Target, a bacterial glycosyltransferase family 2 protein: MASIIIPAHNEAAVIERTLRTVVPMLAEEDELILVANGCTDDTAGIARRYEPQVRVIETDVASKPHALNLGDQAARSFPRIYLDADIELKPEALPRLKAALQAETYLRPPPTR

Starting nanobody (VHH): QVQLVESGGGLVQPGGSLRLSCAASGFTSSIDNVGWFRQDPGKEREFVAALIGGDRIRAYADSVKGRFTISRDNAKNTLYLQMNNPKPEDTAVYYCARIDIEMYGDGYGVEFYWGQGTQVTVSS

The site comprised a target strand (Arg80 to Leu83), its flanking loops, and a helical surface bearing Arg96, Leu97, Ala100, Leu101, Thr105 and Tyr106. The nanobody's CDR2 and adjoining framework paired with the strand, CDR3 lay against the helical surface, and framework residues surrounded target Tyr106.

All structures and effects on binding were computed, so they are plausible estimates and not measurements. Numbering is sequential along each chain and follows no antibody scheme. Below, residues belong to the nanobody unless assigned to the target.

## Mutant 1

The replacements p.Arg56Tyr, p.Arg58Leu, p.Ala59Trp and p.Tyr104Trp together ranked far lower than the starting design, which remained the reference. No reliable binding mode emerged. Arg56 had rested on target Ile87, and Arg58 had paired its backbone with target Tyr82. Ala59 had faced target Arg80, Ile81 and Leu101, where tryptophan may have been too bulky.

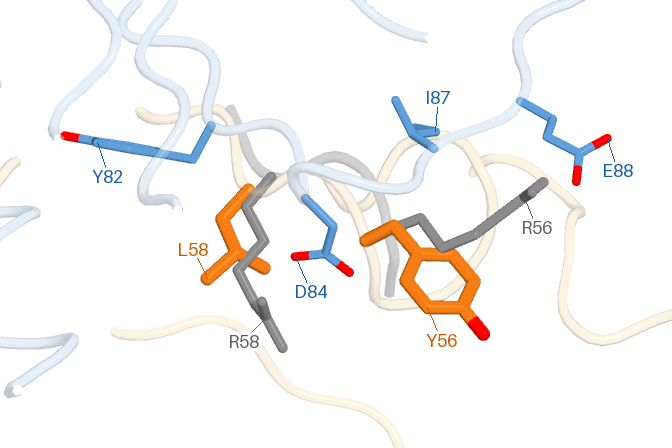
p.Arg56Tyr and p.Arg58Leu overlaid on the reference pose, with old side chains gray, new ones orange, and target Tyr82, Asp84, Ile87 and Glu88 blue. These views use one predicted model apiece and draw its polar contacts as dashes; only those that persist from model to model count as bonds in the text.

## Mutant 2

With p.Ala50Tyr, p.Arg58Ser, p.Glu102Arg and p.Tyr108Leu, predicted binding was greatly reduced, and the reference was kept. The mutant could not be placed with confidence. Glu102 and Tyr108 had lacked lasting contacts, whereas Ala50 had grazed target Leu101, so a ring there might have crowded the interface.

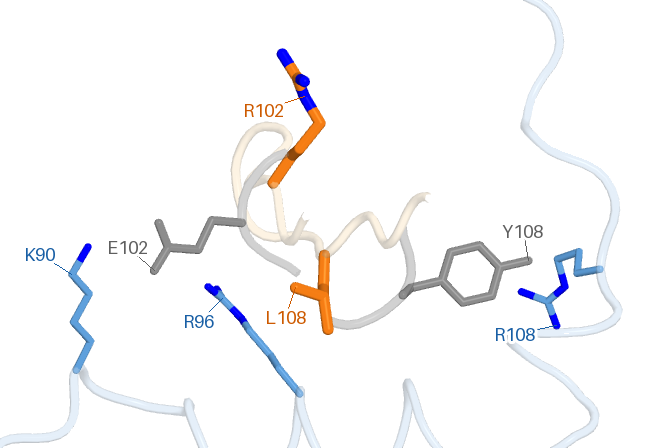
p.Tyr108Leu and p.Glu102Arg overlaid on the reference pose, with target Lys90, Arg96 and Arg108.

## Mutant 3

The mutant carrying p.Ile101Leu and p.Tyr104Asp ranked higher and became the reference. Ile101 had packed against target Arg96, while leucine only brushed target Arg96, Leu97 and Ala100. Asp104 gave up the tyrosine's marginal contact with target Arg113. These contacts did not explain the gain.

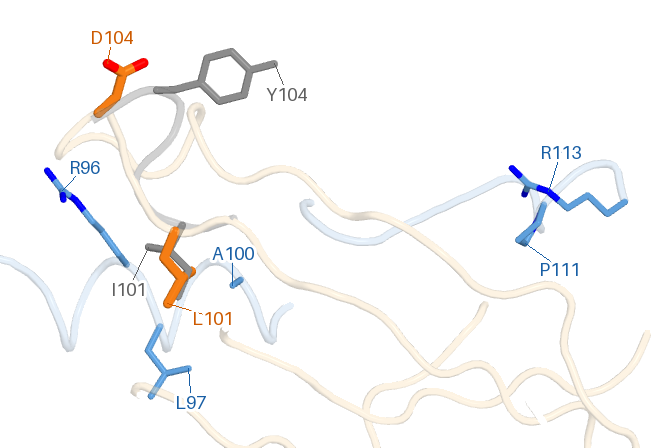
p.Ile101Leu and p.Tyr104Asp, with target Arg96, Leu97, Ala100 and Arg113.

## Mutant 4

Combining p.Ile57Leu, p.Arg58Val, p.Gly105Asn and p.Gly107Ser left predicted binding essentially unchanged, and none was retained. Leu57 kept target Leu83 and exchanged target Ile87 for Ile81 and Leu97. Val58 preserved the main-chain hydrogen bond to target Tyr82, which needs no particular side chain, and the CDR3 replacements made no persistent contact. Arg56 gained a backbone bond to target Asp84, while some framework packing was lost.

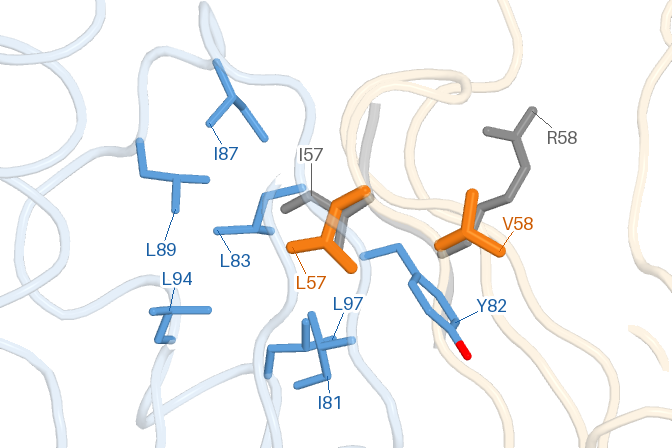
p.Ile57Leu and p.Arg58Val, with target Ile81, Tyr82, Leu83, Ile87 and Leu97.

## Mutant 5

The pair p.Ile57Thr and p.Phe112Leu was predicted to destabilize the complex severely and was dropped. Ile57 had contacted target Leu83 and Ile87, and Phe112 had covered target Ala100, Thr105 and Tyr106. Removing nonpolar surface from both patches may explain why no dependable pose remained.

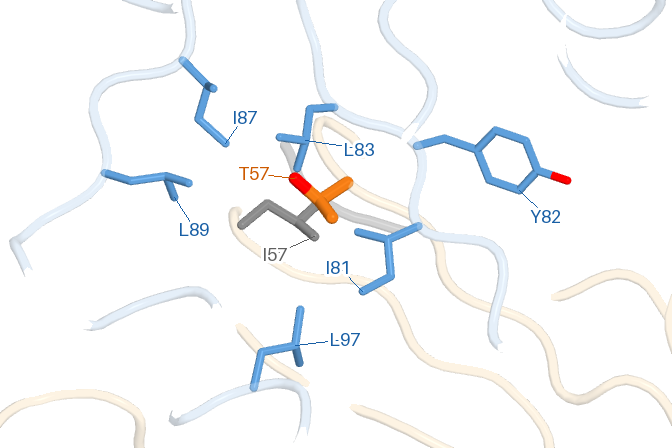
p.Ile57Thr, with target Ile81, Leu83, Ile87 and Leu89.

## Mutant 6

After p.Ile52Trp, p.Arg56Lys, p.Arg58Thr and p.Ala59Val, all in CDR2, the modelled interface improved, giving a new reference. Ile52 had packed only on target Leu97; tryptophan also reached target Ala100 and Leu101. Val59 turned alanine's glancing contacts into packing against target Pro79, Ile81, Leu97 and Leu101. Lys56 stayed on target Ile87, and Thr58 added packing to its backbone bond with target Tyr82. Fuller coverage of the hydrophobic surface probably helped, although no replacement was tested alone.

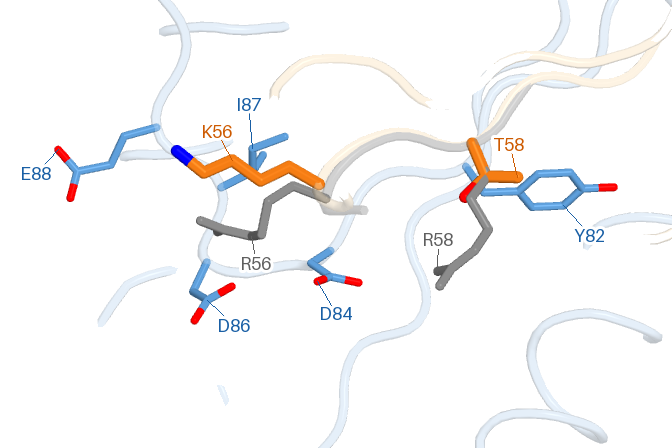
p.Arg56Lys and p.Arg58Thr, with target Tyr82, Asp84, Asp86 and Ile87.

## Mutant 7

A nanobody with p.Gly53Lys, p.Asp55Gly, p.Leu101Val and p.Val110Pro was expected to be a stronger binder and took over as the reference. Lys53 gained contact with target Ile87, Val101 added target Leu97 to Arg96, and Pro110 settled on target Ala100 and Thr105, which valine had only skimmed. Lys56 now formed a backbone bond with target Asp84 and a salt bridge with target Asp86. Position 55 made no steady contact, but losing its negative charge while adding a lysine may have suited this acidic loop.

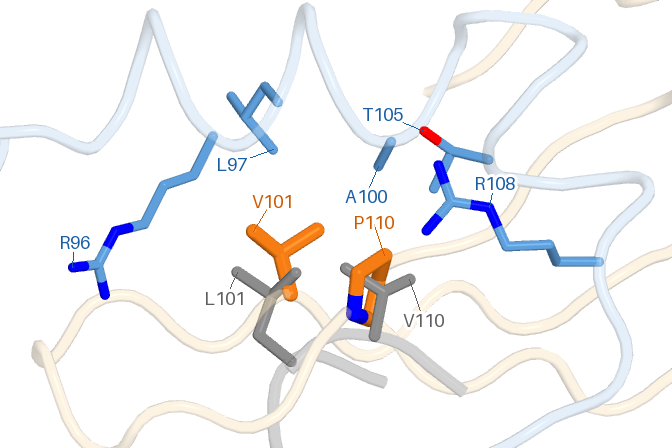
p.Val110Pro and p.Leu101Val, with target Arg96, Leu97, Ala100 and Thr105.

## Mutant 8

The set p.Ile57Leu, p.Thr58Ile, p.Val59Lys and p.Val101Ile ranked far lower and was not kept. Its placement was uncertain. Val59 had sat among target Pro79, Ile81 and Leu101, and burying a charge in such nonpolar surroundings is costly. This made Lys59 a likelier cause than Leu57, which mutant 4 had tolerated.

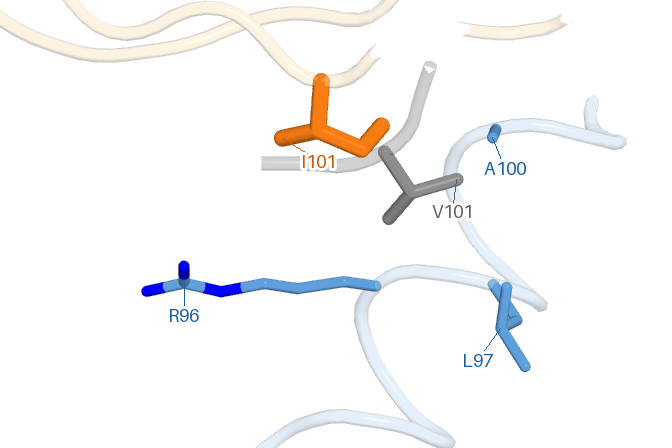
p.Val101Ile overlaid on the reference pose, with target Arg96, Leu97 and Ala100.

## Mutant 9

On introducing p.Lys53Tyr and p.Ile99Val, the modelled interface deteriorated sharply, so the reference stood. Tyr53 kept target Ile87, added target Leu89 and hydrogen-bonded to the backbone of target Lys90, while position 99 remained peripheral. However, the nanobody shifted: Glu44 left target Leu107, and the backbones of Arg45 and Phe47 lost their bonds to target Tyr106. These framework losses apparently outweighed the local gains.

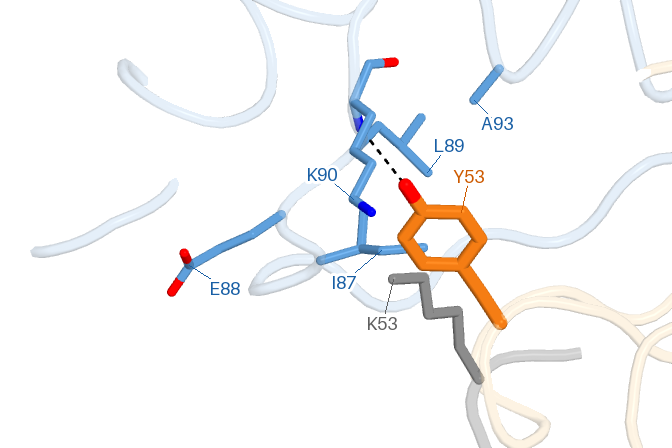
p.Lys53Tyr, with target Ile87, Leu89 and Lys90.

## Mutant 10

Together, p.Lys56Thr, p.Ile99Phe, p.Gly105Pro and p.Pro110Ala greatly reduced predicted binding and were discarded. Thr56 held the backbone bond to target Asp84 but, being neutral, lost the salt bridge to target Asp86. Ala110 no longer reached target Ala100 and Thr105, and framework packing on target Tyr106 and Leu107 diminished. New contacts, including Phe99 against target Leu101, evidently did not compensate.

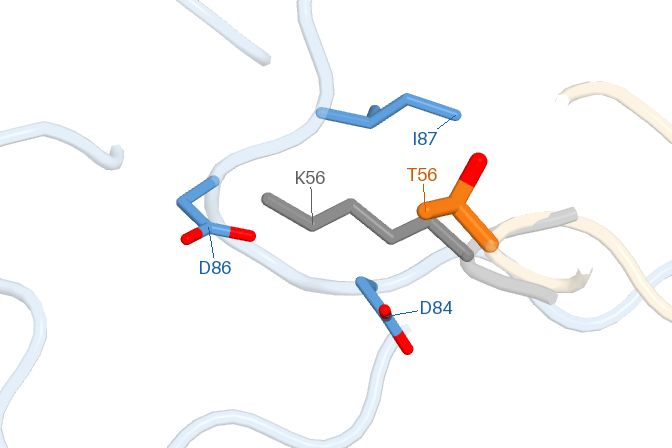
p.Lys56Thr, with target Asp84, Asp86 and Ile87.

## Mutant 11

The mutant with p.Ile57Tyr and p.Glu102Asp was expected to be a much weaker binder and was set aside. No convincing pose was found. Ile57 had nestled against target Leu83, Ile87 and Leu97, a space perhaps too tight for tyrosine, whereas Glu102 had merely grazed target Arg96.

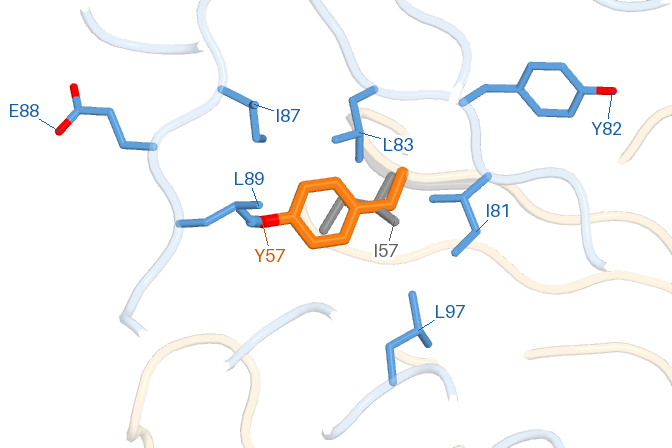
p.Ile57Tyr, with target Leu83, Ile87, Leu89 and Leu97.

## Mutant 12

The combination of p.Trp52Phe, p.Val59Ala, p.Met103Leu and p.Asp104Val ranked lower than the reference, which was retained. Phe52 packed only on target Leu97 and Ala59 only on target Ile81, both having lost target Leu101. Positions 103 and 104 gave up faint contacts with target Arg96. The smaller CDR2 side chains probably left the hydrophobic patch underfilled.

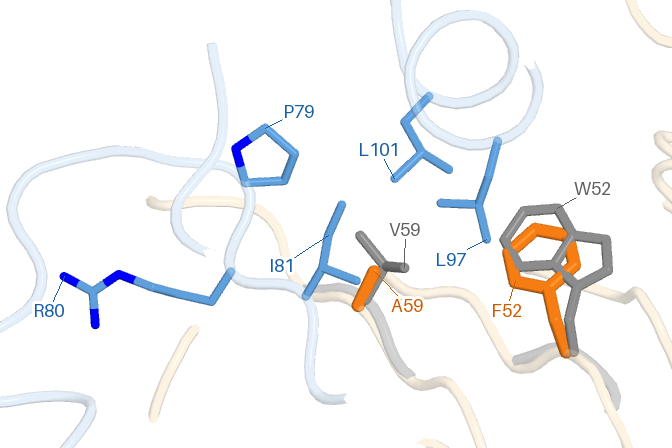
p.Val59Ala and p.Trp52Phe, with target Pro79, Ile81, Leu97 and Leu101.

## Mutant 13

With p.Lys56His, p.Ile57Leu, p.Asp104Asn and p.Tyr108Arg, predicted binding was about the same, and the reference stayed. His56 lost the salt bridge to target Asp86 but added a hydrogen bond to target Asp84, possibly an even trade. Leu57 kept isoleucine's partners and added target Ile81. Asn104 made no lasting contact, and Arg108 reached target Pro111.

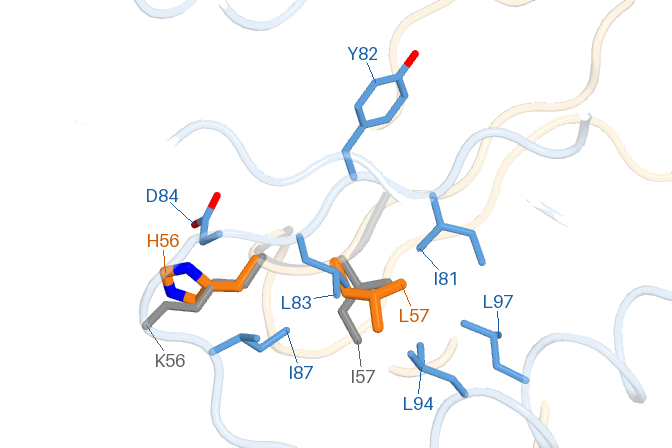
p.Ile57Leu and p.Lys56His, with target Ile81, Leu83, Asp84, Ile87 and Leu97.

## Mutant 14

The replacements p.Trp52Val, p.Lys53Asn, p.Val101Thr and p.Phe112Tyr were predicted to destabilize the complex and were not adopted. Asn53 still met target Ile87, but Val52 scarcely reached target Leu97, Thr101 lost target Arg96, and Tyr112 left target Ala100, Thr105 and Tyr106. The pose moved, and the framework bonds to target Tyr106 broke. Lost bulk at 52 or the added hydroxyl at 112 could have contributed.

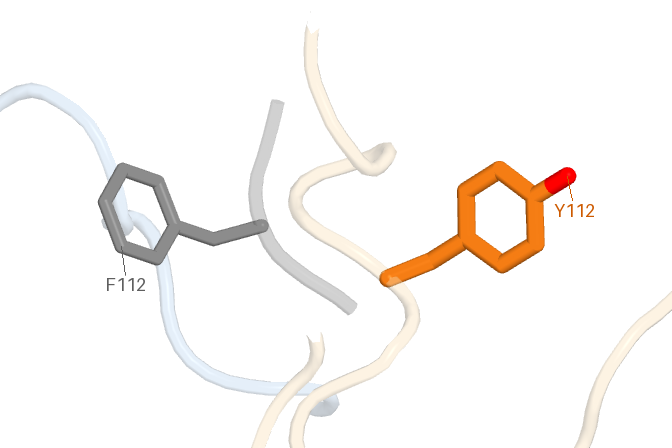
p.Phe112Tyr, with the reference overlaid on the mutant's pose and no target residue near enough to draw.

## Mutant 15

A mutant bearing p.Lys56Arg, p.Val59Ala, p.Met103Arg and p.Asp104Val ranked far lower and was dropped. Arg56 preserved the salt bridge to target Asp86, and Val104 engaged target Arg96, while Arg103 found no stable partner. Ala59 again lost target Pro79 and Leu101, a plausible cost, although the contacts did not account for so large a decline.

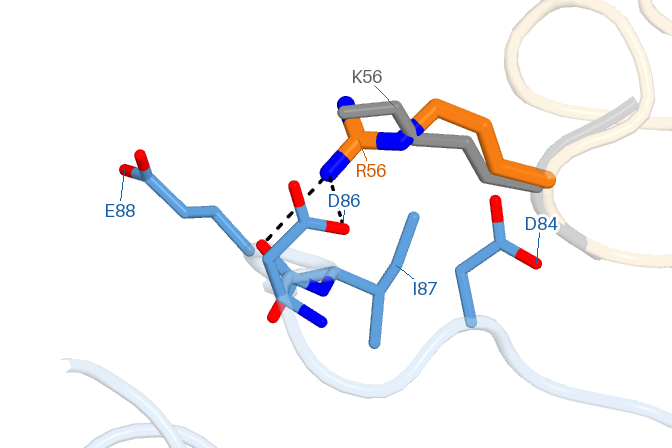
p.Lys56Arg, with target Asp84, Asp86 and Ile87.

## Mutant 16

Introducing p.Lys56Ser, p.Val59Pro, p.Ile99Leu and p.Phe112Val was expected to give a far weaker binder, leaving the reference in place. The complex could not be modelled reliably. Serine could not replace lysine's salt bridge, and valine offered target Tyr106 less surface than phenylalanine. Proline may also have distorted the segment in which Thr58 and Tyr60 paired with the target strand.

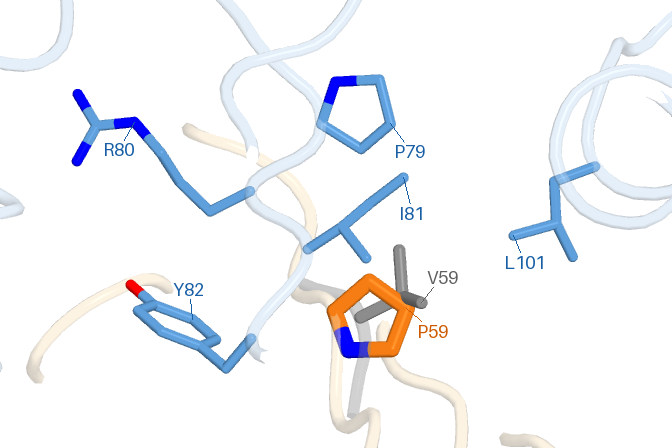
p.Val59Pro overlaid on the reference pose, with target Pro79, Arg80, Ile81, Tyr82 and Leu101.

## Mutant 17

Under p.Val59Leu, p.Asp104Glu, p.Pro110Ala and p.Phe112Leu, the modelled interface deteriorated greatly, and none was carried forward. Leu59 exchanged target Pro79 for Leu97, Glu104 had no steady partner, Ala110 lost target Thr105, and Leu112 lost target Ala100. The framework bonds to target Tyr106 also disappeared, suggesting that nearby CDR3 packing had supported them.

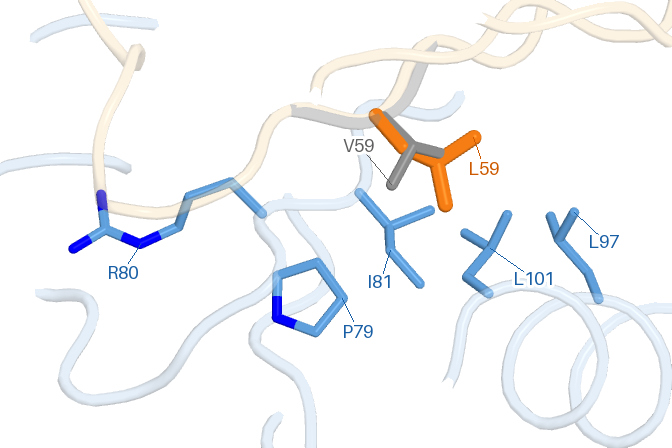
p.Val59Leu, with target Pro79, Ile81, Leu97 and Leu101.

## Mutant 18

For p.Asp104Tyr with p.Pro110Asn, predicted binding was sharply reduced, and the reference was kept. Tyr104 packed on target Arg96, which aspartate had only brushed, but the polar Asn110 lost proline's hold on target Ala100 and Thr105. Glu44 left target Leu107, and the framework bonds to target Tyr106 vanished. Losing proline seemed the likelier cause, though it was not isolated.

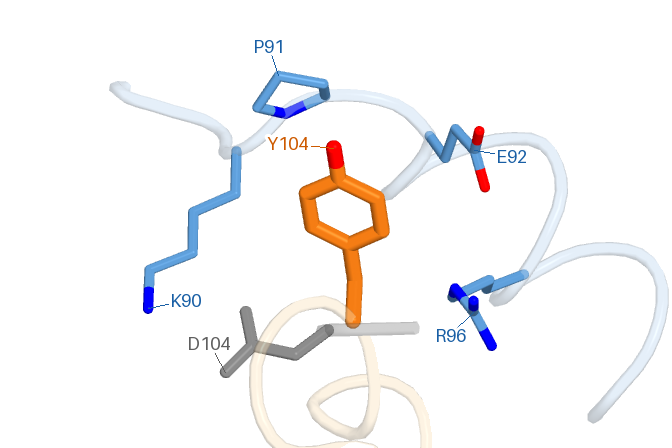
p.Asp104Tyr, with target Lys90, Pro91, Glu92 and Arg96.

## Final design and target preferences

Mutant 7 was the best design overall, ranking far higher than the start, with a confidently predicted interface. It carried p.Ile52Trp, p.Gly53Lys, p.Asp55Gly, p.Arg56Lys, p.Arg58Thr, p.Ala59Val, p.Ile101Val, p.Tyr104Asp and p.Val110Pro.

Final nanobody: QVQLVESGGGLVQPGGSLRLSCAASGFTSSIDNVGWFRQDPGKEREFVAALWKGGKITVYADSVKGRFTISRDNAKNTLYLQMNNPKPEDTAVYYCARIDVEMDGDGYGPEFYWGQGTQVTVSS

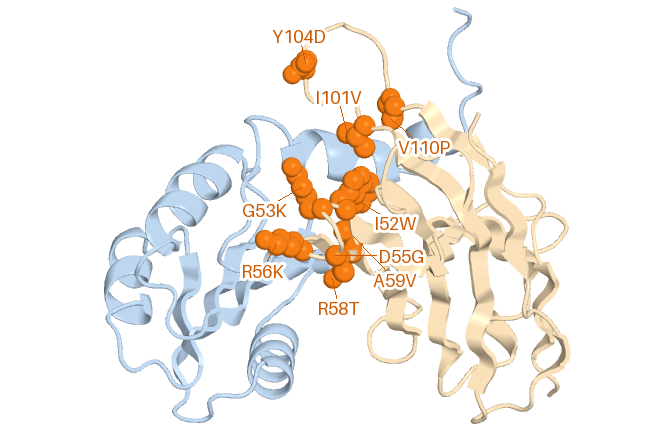
The final complex, with the target pale blue, the nanobody pale orange, and side chains differing from the start as orange spheres.

Because replacements came in groups, preferences at single positions remained inferences. The predictions favored backbone pairing of positions 56, 58 and 60 with target Asp84, Tyr82 and Arg80, backed by closely fitted hydrophobic side chains: tryptophan at 52, isoleucine or leucine at 57, and valine at 59. Position 56 suited a side chain able to bond with the target's acidic loop, such as lysine or histidine. In CDR3, they favored Val101, Pro110 and Phe112 against the helical surface, with the framework backbone at Arg45 and Phe47 holding target Tyr106.

The predictions disfavored mutants with a smaller residue at 52, threonine or tyrosine at 57, a smaller, larger, charged or proline residue in place of Val59, or any tested replacement of Pro110 or Phe112. Extra loop contacts never made up for losing the framework's hydrogen bonds to target Tyr106.